Interviewer: The target is a cyclase family protein from Corynebacterium: MDPPVHFVQETRTLDNIGVEQMILPLVVLDFTTEVARDNDFSPSIADVEAWEERNGSIPDGAFVAFRSDWSKRWPDAEAMANADEEGVTHYPGWNVEVVEWLIDNRGIVAIGHETTDTDPGIVAHGGSLPTELYLLGRDRWQIELLAGLDQVPETGALVVASWPKPKDGTGFPARVFAVLPA

The starting minibinder is: GKEEALKEAERLKKYFEEEAKKDGVELEVIIVENKDGSVDLIIRVIRLPEGVDDEDFDLLKYVRKLYKKYQNQ

Predicted structure:
């Protein structure tokens, strides 16, 4: 799955991200139970608030990771897509309402997920990525295809997002993606 | 590439752990290789120096300070 086209007014690239955006407080929203019960699960604001009641408030400037355990299906592309008999993909994802709330009410910098798309598979199957477009339009970034969320605490840790420095200046594919004009 | 990212991650892990130890801070640094081939570090405090309360220790500020020092070496 290709990363989406960047739609923000000002150009942001991987090489424009400052250290304050590369080293962030990490929170991990563990929704593995919900995802196991409903592969189309997308957290509501109420789901996040319930998480906060158990774990404390999401800090300003956080990287917020959605733990689904979907990464355990990798590298099986068919299992990752989880398509039904009609070819509709079923995997968890974010939604605009919760991402907007996180940005406006918690001041988050970035999100992450273990799946191939920001949006749930059922939405992405329809050919749109509204949550990914919204996130990028708010000048925030994301990490897709996260792994290892079952090995980290839900709160209290930091993430350091390491960007390789290839000689042509491009970053890893699958992250926040912008096509710079030459 | 992926191999360069892993090598840098190992260097950073060693740097963070060793520098923190000089300050009496034990950090756990976990290298996470994501499915897209990117590499991240996850950092948490295992132990603070005697007499330092968890609420008084700003891990984010501390680690960002160490990282800026690393970049200047």
């Amino acid at each position: 799955m290709d990363p989406p086209v960047h739609f923000v007014q000002e150009t942001r690239t991987l090489d424009n991200i400052g250290v304050e955006q590369m080293i962030l407080p990490l929170v991990v929203l563990d929704f593995t139970t919900e995802v196991a019960r409903d592969n189309d699960f997308s957290p509501s604001i109420a789901d996040v608030e319930a998480w906060e009641e158990r774990n404390g408030s999401i800090p300003d400037g956080a990287f917020v990771a959605f733990r689904s355990d979907w990464s355990k299906r990798w590298p099986d592309a068919e299992a990752m897509a989880n398509a039904d008999e009609e070819g509709v993909t079923h995997y968890p994802g974010w939604n605009v309402e919760v991402v907007e709330w996180l940005i406006d009410n918690r001041g988050i910098v970035a999100i992450g997920h273990e799946t191939t798309d920001t949006d749930p598979g059922i939405v992405a199957h329809g050919g749109s990525l509204p949550t990914e477009l919204y996130l990028l339009g708010r000048d925030r970034w994301q990490i897709e295809l996260l792994a290892g969320l079952d090995q980290v605490p839900e709160t209290g840790a930091l993430v350091v997002a390491s960007w390789p420095k290839p000689k042509d200046g491009t970053g890893f594919p699958a992250r926040v993606f912008a096509v710079l004009p030459a | 590439g992926k191999e360069e990212a892993l090598k840098e991650a190992e260097r950073l892990k060693k740097y963070f752990e060793e520098e923190a130890k000089k300050d009496g801070v034990e950090l756990e640094v976990i290298i996470v290789e994501n499915k897209d081939g990117s590499v991240d570090l996850i950092i948490r405090v295992i132990r603070l120096p005697e007499g330092v309360d968890d609420e008084d220790f700003d891990l984010l500020k501390y680690v960002r300070k160490l990282y800026k020092k690393y970049q200047n070496q």

Where do they meet?

Designer: The binder's second strand pairs with the target's strand around Leu158 and Val160. Its second helix covers target Val19, Ile23 and Leu158, and a loop reaches target Trp74 and Leu145. All structures and effects here are computed, with no experimental confirmation.

Interviewer: Explain what the binder substitutions Ile30 to Val and Leu59 to Ile do to binding.

Designer: They greatly impair predicted binding, leaving no reliable pose. Ile30 only grazes target Gln151 and Val152, while Leu59 rests on target Leu158. Isoleucine branches nearer the backbone and may fit that helical position poorly, but either change could be responsible.

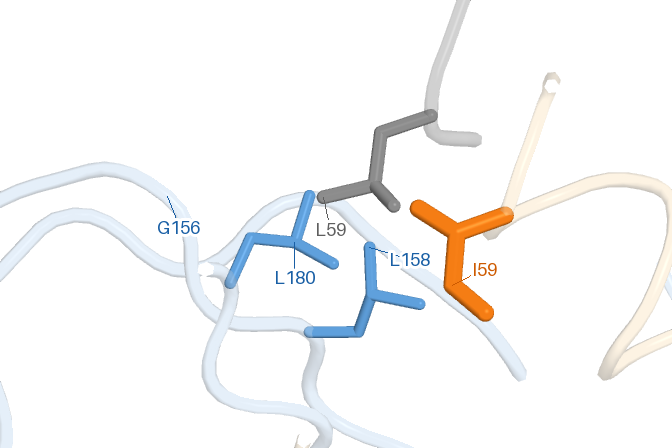
Leu59 to Ile near target Leu158, with the old side chain gray, the new one orange and target residues blue. In every panel, a dashed line is a polar contact in that particular model; the text goes by what most predictions agree on, which may be fewer bonds.

Interviewer: True or false: Ser38 to Gly with Ile43 to Val changes binding very little.

Designer: False; predicted binding improves, making this the running best. Position 38 gives up a marginal touch on target Arg175. Val43 keeps the backbone hydrogen bond to target Leu158 but stops packing against target Val160, and binder Lys35 leaves target Ser71. These losses don't explain the gain.

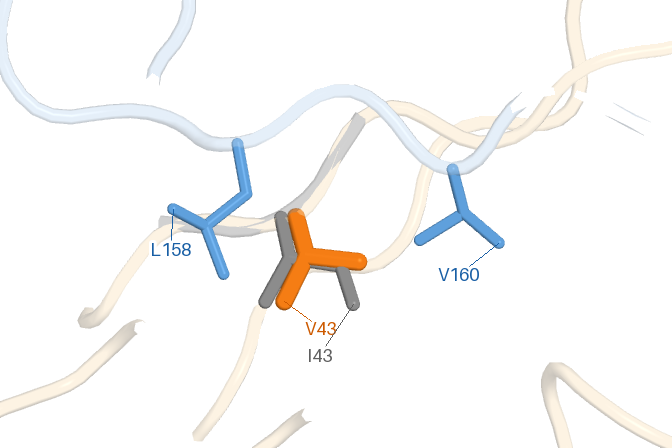
Ile43 to Val beside target Leu158 and Val160.

Interviewer: Does Glu4 to Arg with Arg64 to Trp hold the target more firmly than the running best does?

Designer: No, far less firmly in the prediction, and no dependable pose emerges. Glu4 has no steady contact, whereas Arg64 lies against target Val19, Glu20 and Ile23 and hydrogen-bonds to the last one's backbone. A rigid tryptophan probably cannot reproduce that reach.

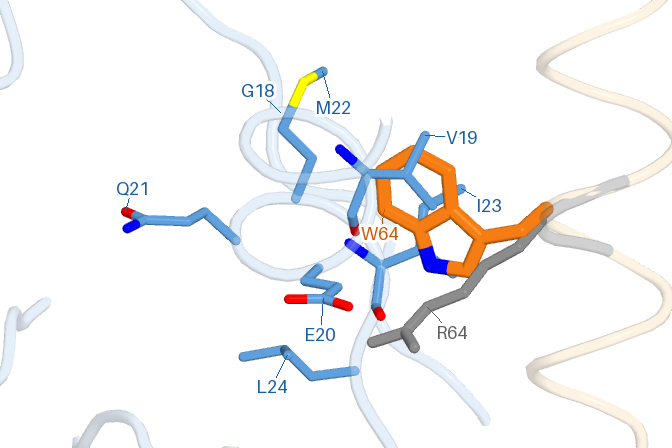
Arg64 to Trp, overlaid on the earlier design's pose, near target Val19, Glu20 and Ile23.

Interviewer: Consider Lys35 to Pro with Val43 to Ile. Does that raise, lower or preserve binding?

Designer: It sharply lowers predicted binding, with no trustworthy pose. Lys35 touches target Trp74 and Ala147 and shares a backbone hydrogen bond with target Leu145, which proline, rigid and lacking an amide hydrogen, could disrupt. The starting design docks with Ile43, so I suspect the proline more.

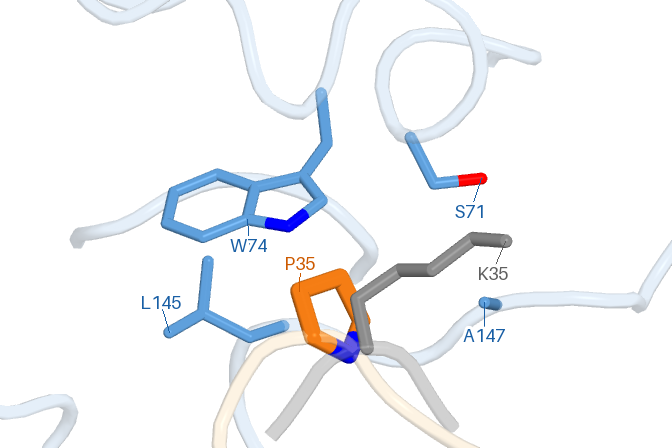
Lys35 to Pro near target Trp74, Leu145 and Ala147.

Interviewer: Say we put in Leu41 to Phe and Tyr67 to Met. Gain, loss or no real change?

Designer: A large predicted loss, with the placement uncertain. Leu41 packs against target Val160 and pairs with its backbone, while Tyr67 covers target Ile23. A ring might crowd the paired strands, or methionine might cover less well.

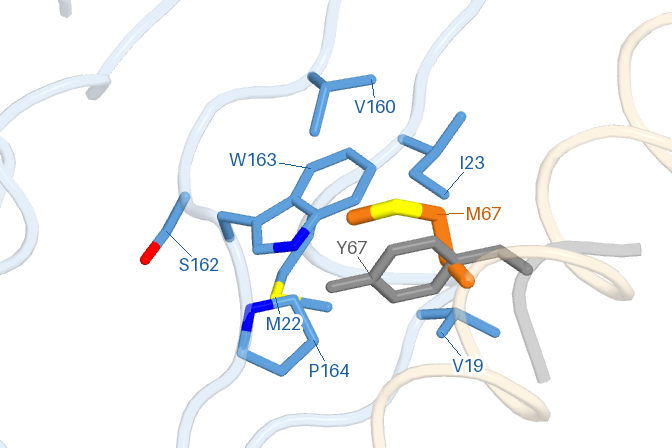
Tyr67 to Met near target Val19 and Ile23.

Interviewer: Comment on whether Lys35 to Leu with Ile42 to Val favours binding.

Designer: It strongly favours predicted binding and becomes the running best. Leu35 keeps lysine's contacts and adds packing against target Ser71 and Leu145, suggesting that this largely nonpolar patch suits a hydrocarbon side chain. Val42 retains target Leu26 and Val152 but loses Val159. Binder Asp36 and Arg44 also release target Leu145 and Pro153, respectively. Neither substitution can take sole credit.

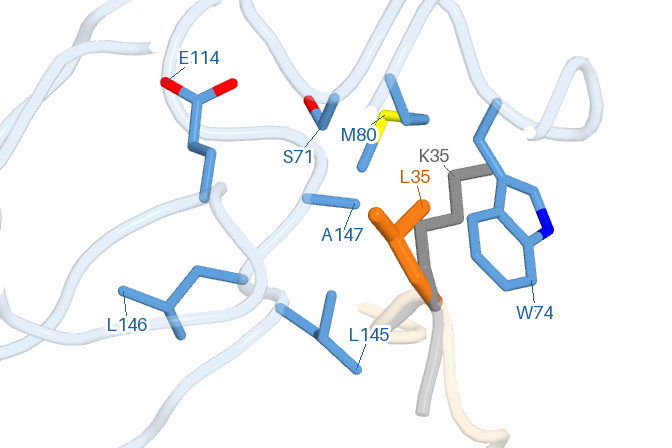
Lys35 to Leu among target Ser71, Trp74, Leu145 and Ala147.

Interviewer: Explain what Arg44 to Ile with Tyr67 to Phe does.

Designer: It leaves predicted binding about unchanged, so the running best stands. Position 44 trades target Ala157 for Pro153. Phe67 covers target Val19 and Ile23 just as tyrosine does, so the hydroxyl appears dispensable.

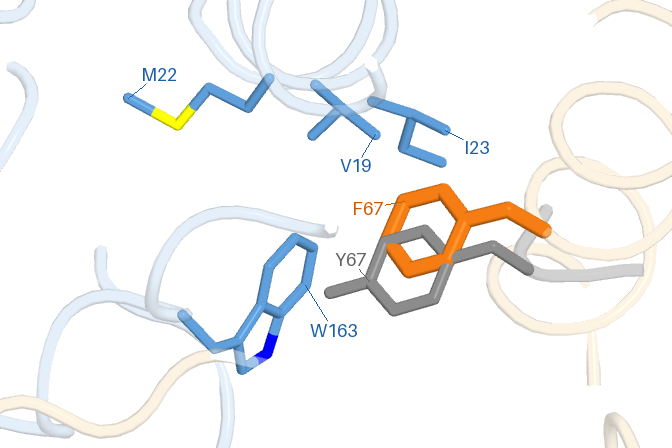
Tyr67 to Phe beside target Val19 and Ile23.

Interviewer: True or false: Phe16 to Trp with Leu41 to Glu makes little difference.

Designer: False; predicted binding deteriorates greatly, and the binder docks differently. Position 16 loses its faint touch on target Val160. Glu41 loses both packing and backbone pairing with that valine and merely brushes target Arg175. A carboxylate plausibly sits badly on this nonpolar surface, though the bulkier tryptophan may contribute.

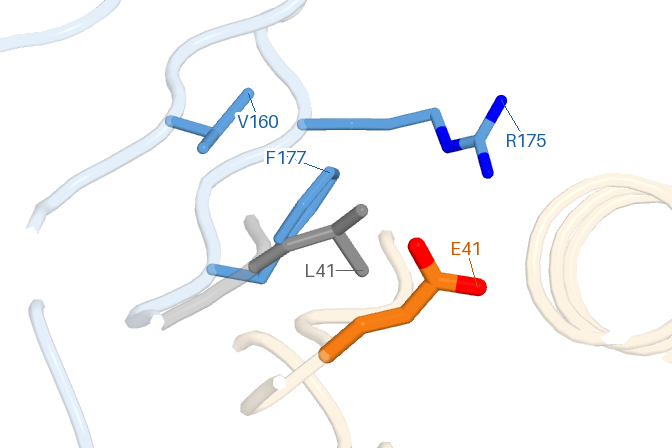
Leu41 to Glu near target Val160 and Arg175.

Interviewer: Is the target bound more firmly with Asp36 to Pro and Leu60 to Ala?

Designer: No, the prediction is much weaker. Leu60 spans target Ile23, Leu24, Pro25 and Leu158; alanine reaches only Leu158, probably leaving a hydrophobic gap. Position 36 moves from target Ala174 to Trp74, while binder Asn34 loses its hydrogen bond to target Ala147 and binder Leu35 stops packing on target Leu145.

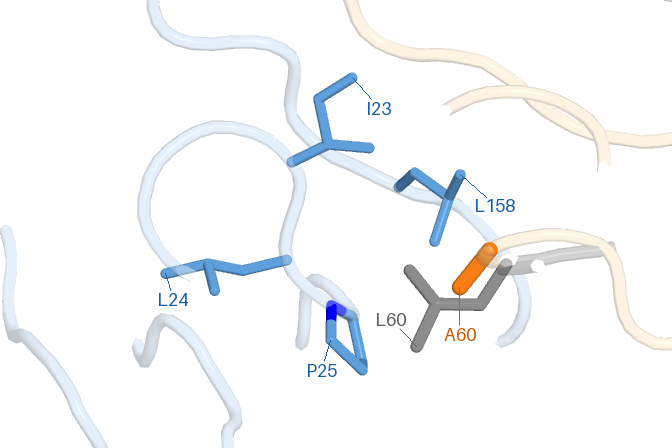
Leu60 to Ala near target Ile23, Leu24, Pro25 and Leu158.

Interviewer: Consider Phe16 to Leu with Leu41 to Lys. Is binding raised, lowered or preserved?

Designer: Preserved, by prediction, and neither is kept. Position 16 loses its slight contact, and binder Asp40 leaves target Ala161. Lys41 retains packing and pairing with target Val160 and adds a hydrogen bond to target Ser162. Its hydrocarbon stem, longer than glutamate's, probably stands in for leucine.

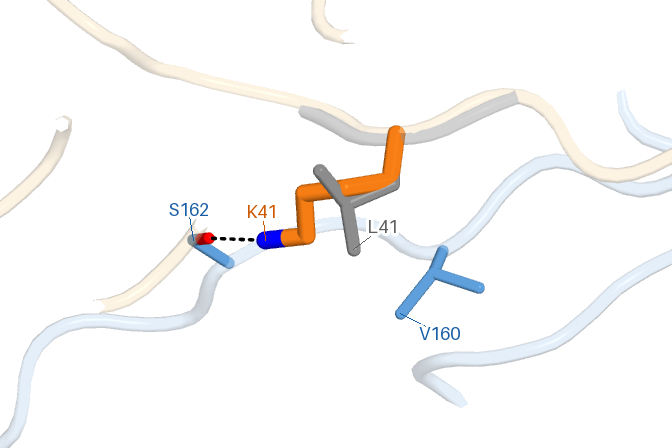
Leu41 to Lys beside target Val160 and Ser162.

Interviewer: Say this trial brings Asp36 to Asn and Val43 to Ile. Gain, loss or neither?

Designer: A large predicted loss, with a shifted pose. Ile43 pairs with target Phe177 and Val179 instead of Leu158, Asn36 moves from target Ala174 to Leu145, and binder Asp40 loses its hydrogen bond to target Ser162. Isoleucine pairs with target Leu158 in the starting design, so its size alone cannot explain the move.

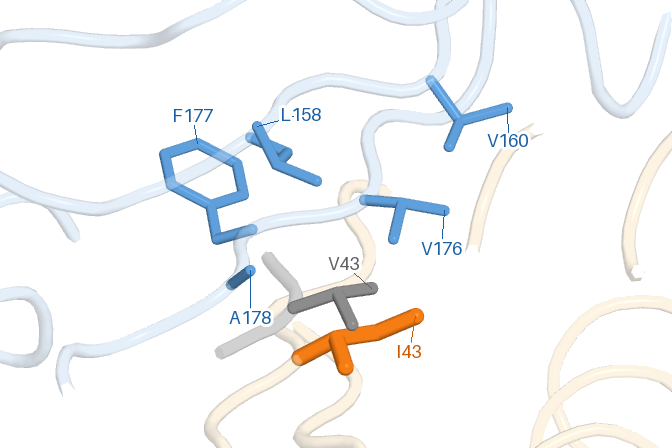
Val43 to Ile with target Leu158, Val160 and Phe177.

Interviewer: Comment on whether Asp40 to Gly with Val63 to Ile favours or disfavours binding.

Designer: It disfavours predicted binding, and the pose shifts. Asp40 touches target Ala161, hydrogen-bonds to target Ser162 and forms a salt bridge with target Arg175; glycine only skims target Val160. Binder Asn34 swaps target Leu146 and Ala147 for Glu144 and Phe177. Ile63 keeps valine's contacts with target Ile23 and Leu158, so the missing side chain and looser strand at 40 seem likelier causes.

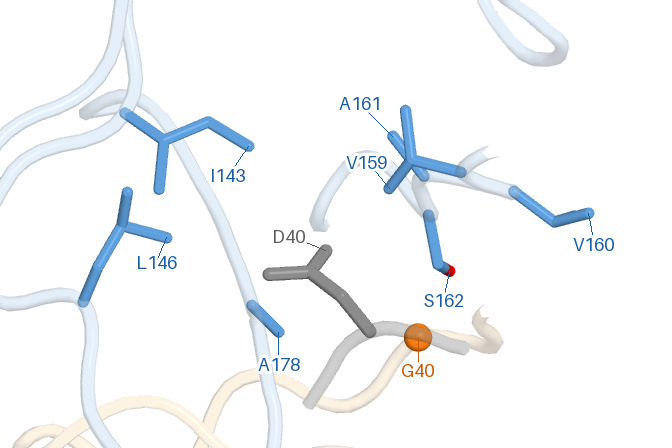
Asp40 to Gly near target Val160, Ala161 and Ser162.

Interviewer: Explain what Gly38 to Ser with Asp40 to Phe does to binding.

Designer: It enhances predicted binding, giving a new running best. Position 38 has no steady contact either way. Phe40 gives up aspartate's contacts and lies against target Leu146 and Val159. Burying that nonpolar surface may outweigh the lost salt bridge, although the restored serine could also steady the strand.

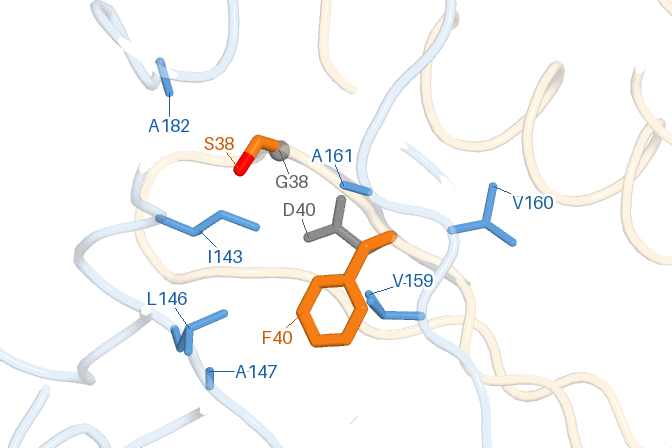
Asp40 to Phe and Gly38 to Ser, with target Leu146 and Val159.

Interviewer: True or false: Glu8 to Tyr with Gln71 to Glu changes binding very little.

Designer: True, as predicted, so the running best stays. Position 8, previously without steady contact, now meets target Trp163 and Pro164. Position 71 exchanges a light touch on target Val19 for packing on target Pro164. These peripheral contacts apparently add little.

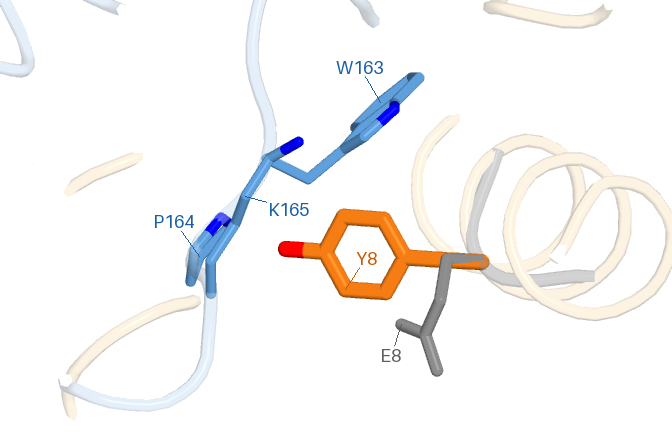
Glu8 to Tyr near target Trp163 and Pro164.

Interviewer: Does Val39 to Leu with Leu41 to Ile grip the target more firmly?

Designer: No, about as firmly in the prediction, so neither is carried forward. Leu39 gains a glancing contact with target Ser162, and Ile41 packs there while keeping leucine's hold on target Val160. The pose shifts and binder Phe40 gains target Leu26, Phe63 and Ile143, without evident benefit.

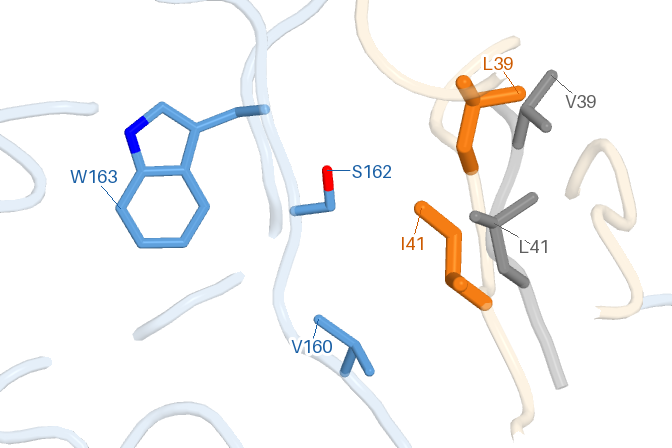
Leu41 to Ile and Val39 to Leu beside target Val160 and Ser162.

Interviewer: Which design is best overall?

Designer: The one carrying Lys35 to Leu, Asp40 to Phe, Ile42 to Val and Ile43 to Val, with Ser38 restored. Its interface is confidently modelled, and its predicted binding far exceeds the starting design's.

Its sequence is: GKEEALKEAERLKKYFEEEAKKDGVELEVIIVENLDGSVFLVVRVIRLPEGVDDEDFDLLKYVRKLYKKYQNQ

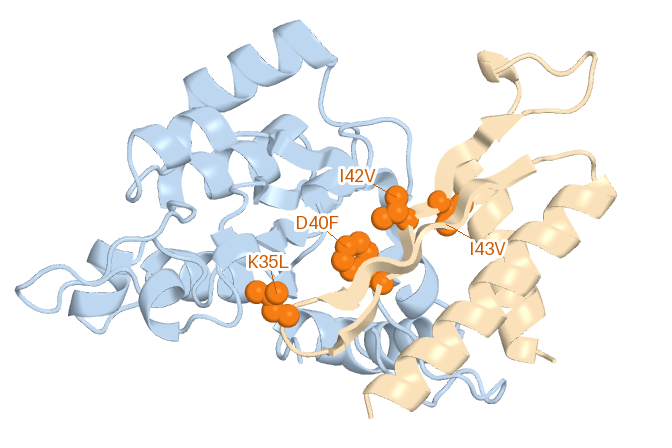
The whole final complex, target pale blue and binder pale orange, with side chains that differ from the start as orange spheres.

Interviewer: What does this target want from a binder?

Designer: The predictions favour a strand whose positions 41 and 43 pair with the backbone of target Val160 and Leu158. They favour leucine at 35 against target Trp74 and Leu145, phenylalanine at 40 over target Leu146 and Val159, and valines at 42 and 43. Position 41 accepts leucine, isoleucine or lysine.

On the helix, they favour keeping Leu59, Leu60 and Val63 over the target's Ile23 and Leu158 patch, Arg64 reaching the target backbone, and tyrosine or phenylalanine at 67.

Because the substitutions come in pairs, the warnings are tentative: avoid proline at 35 or 36, glycine at 40, glutamate or phenylalanine at 41, a return to isoleucine at 43, alanine at 60 and tryptophan at 64.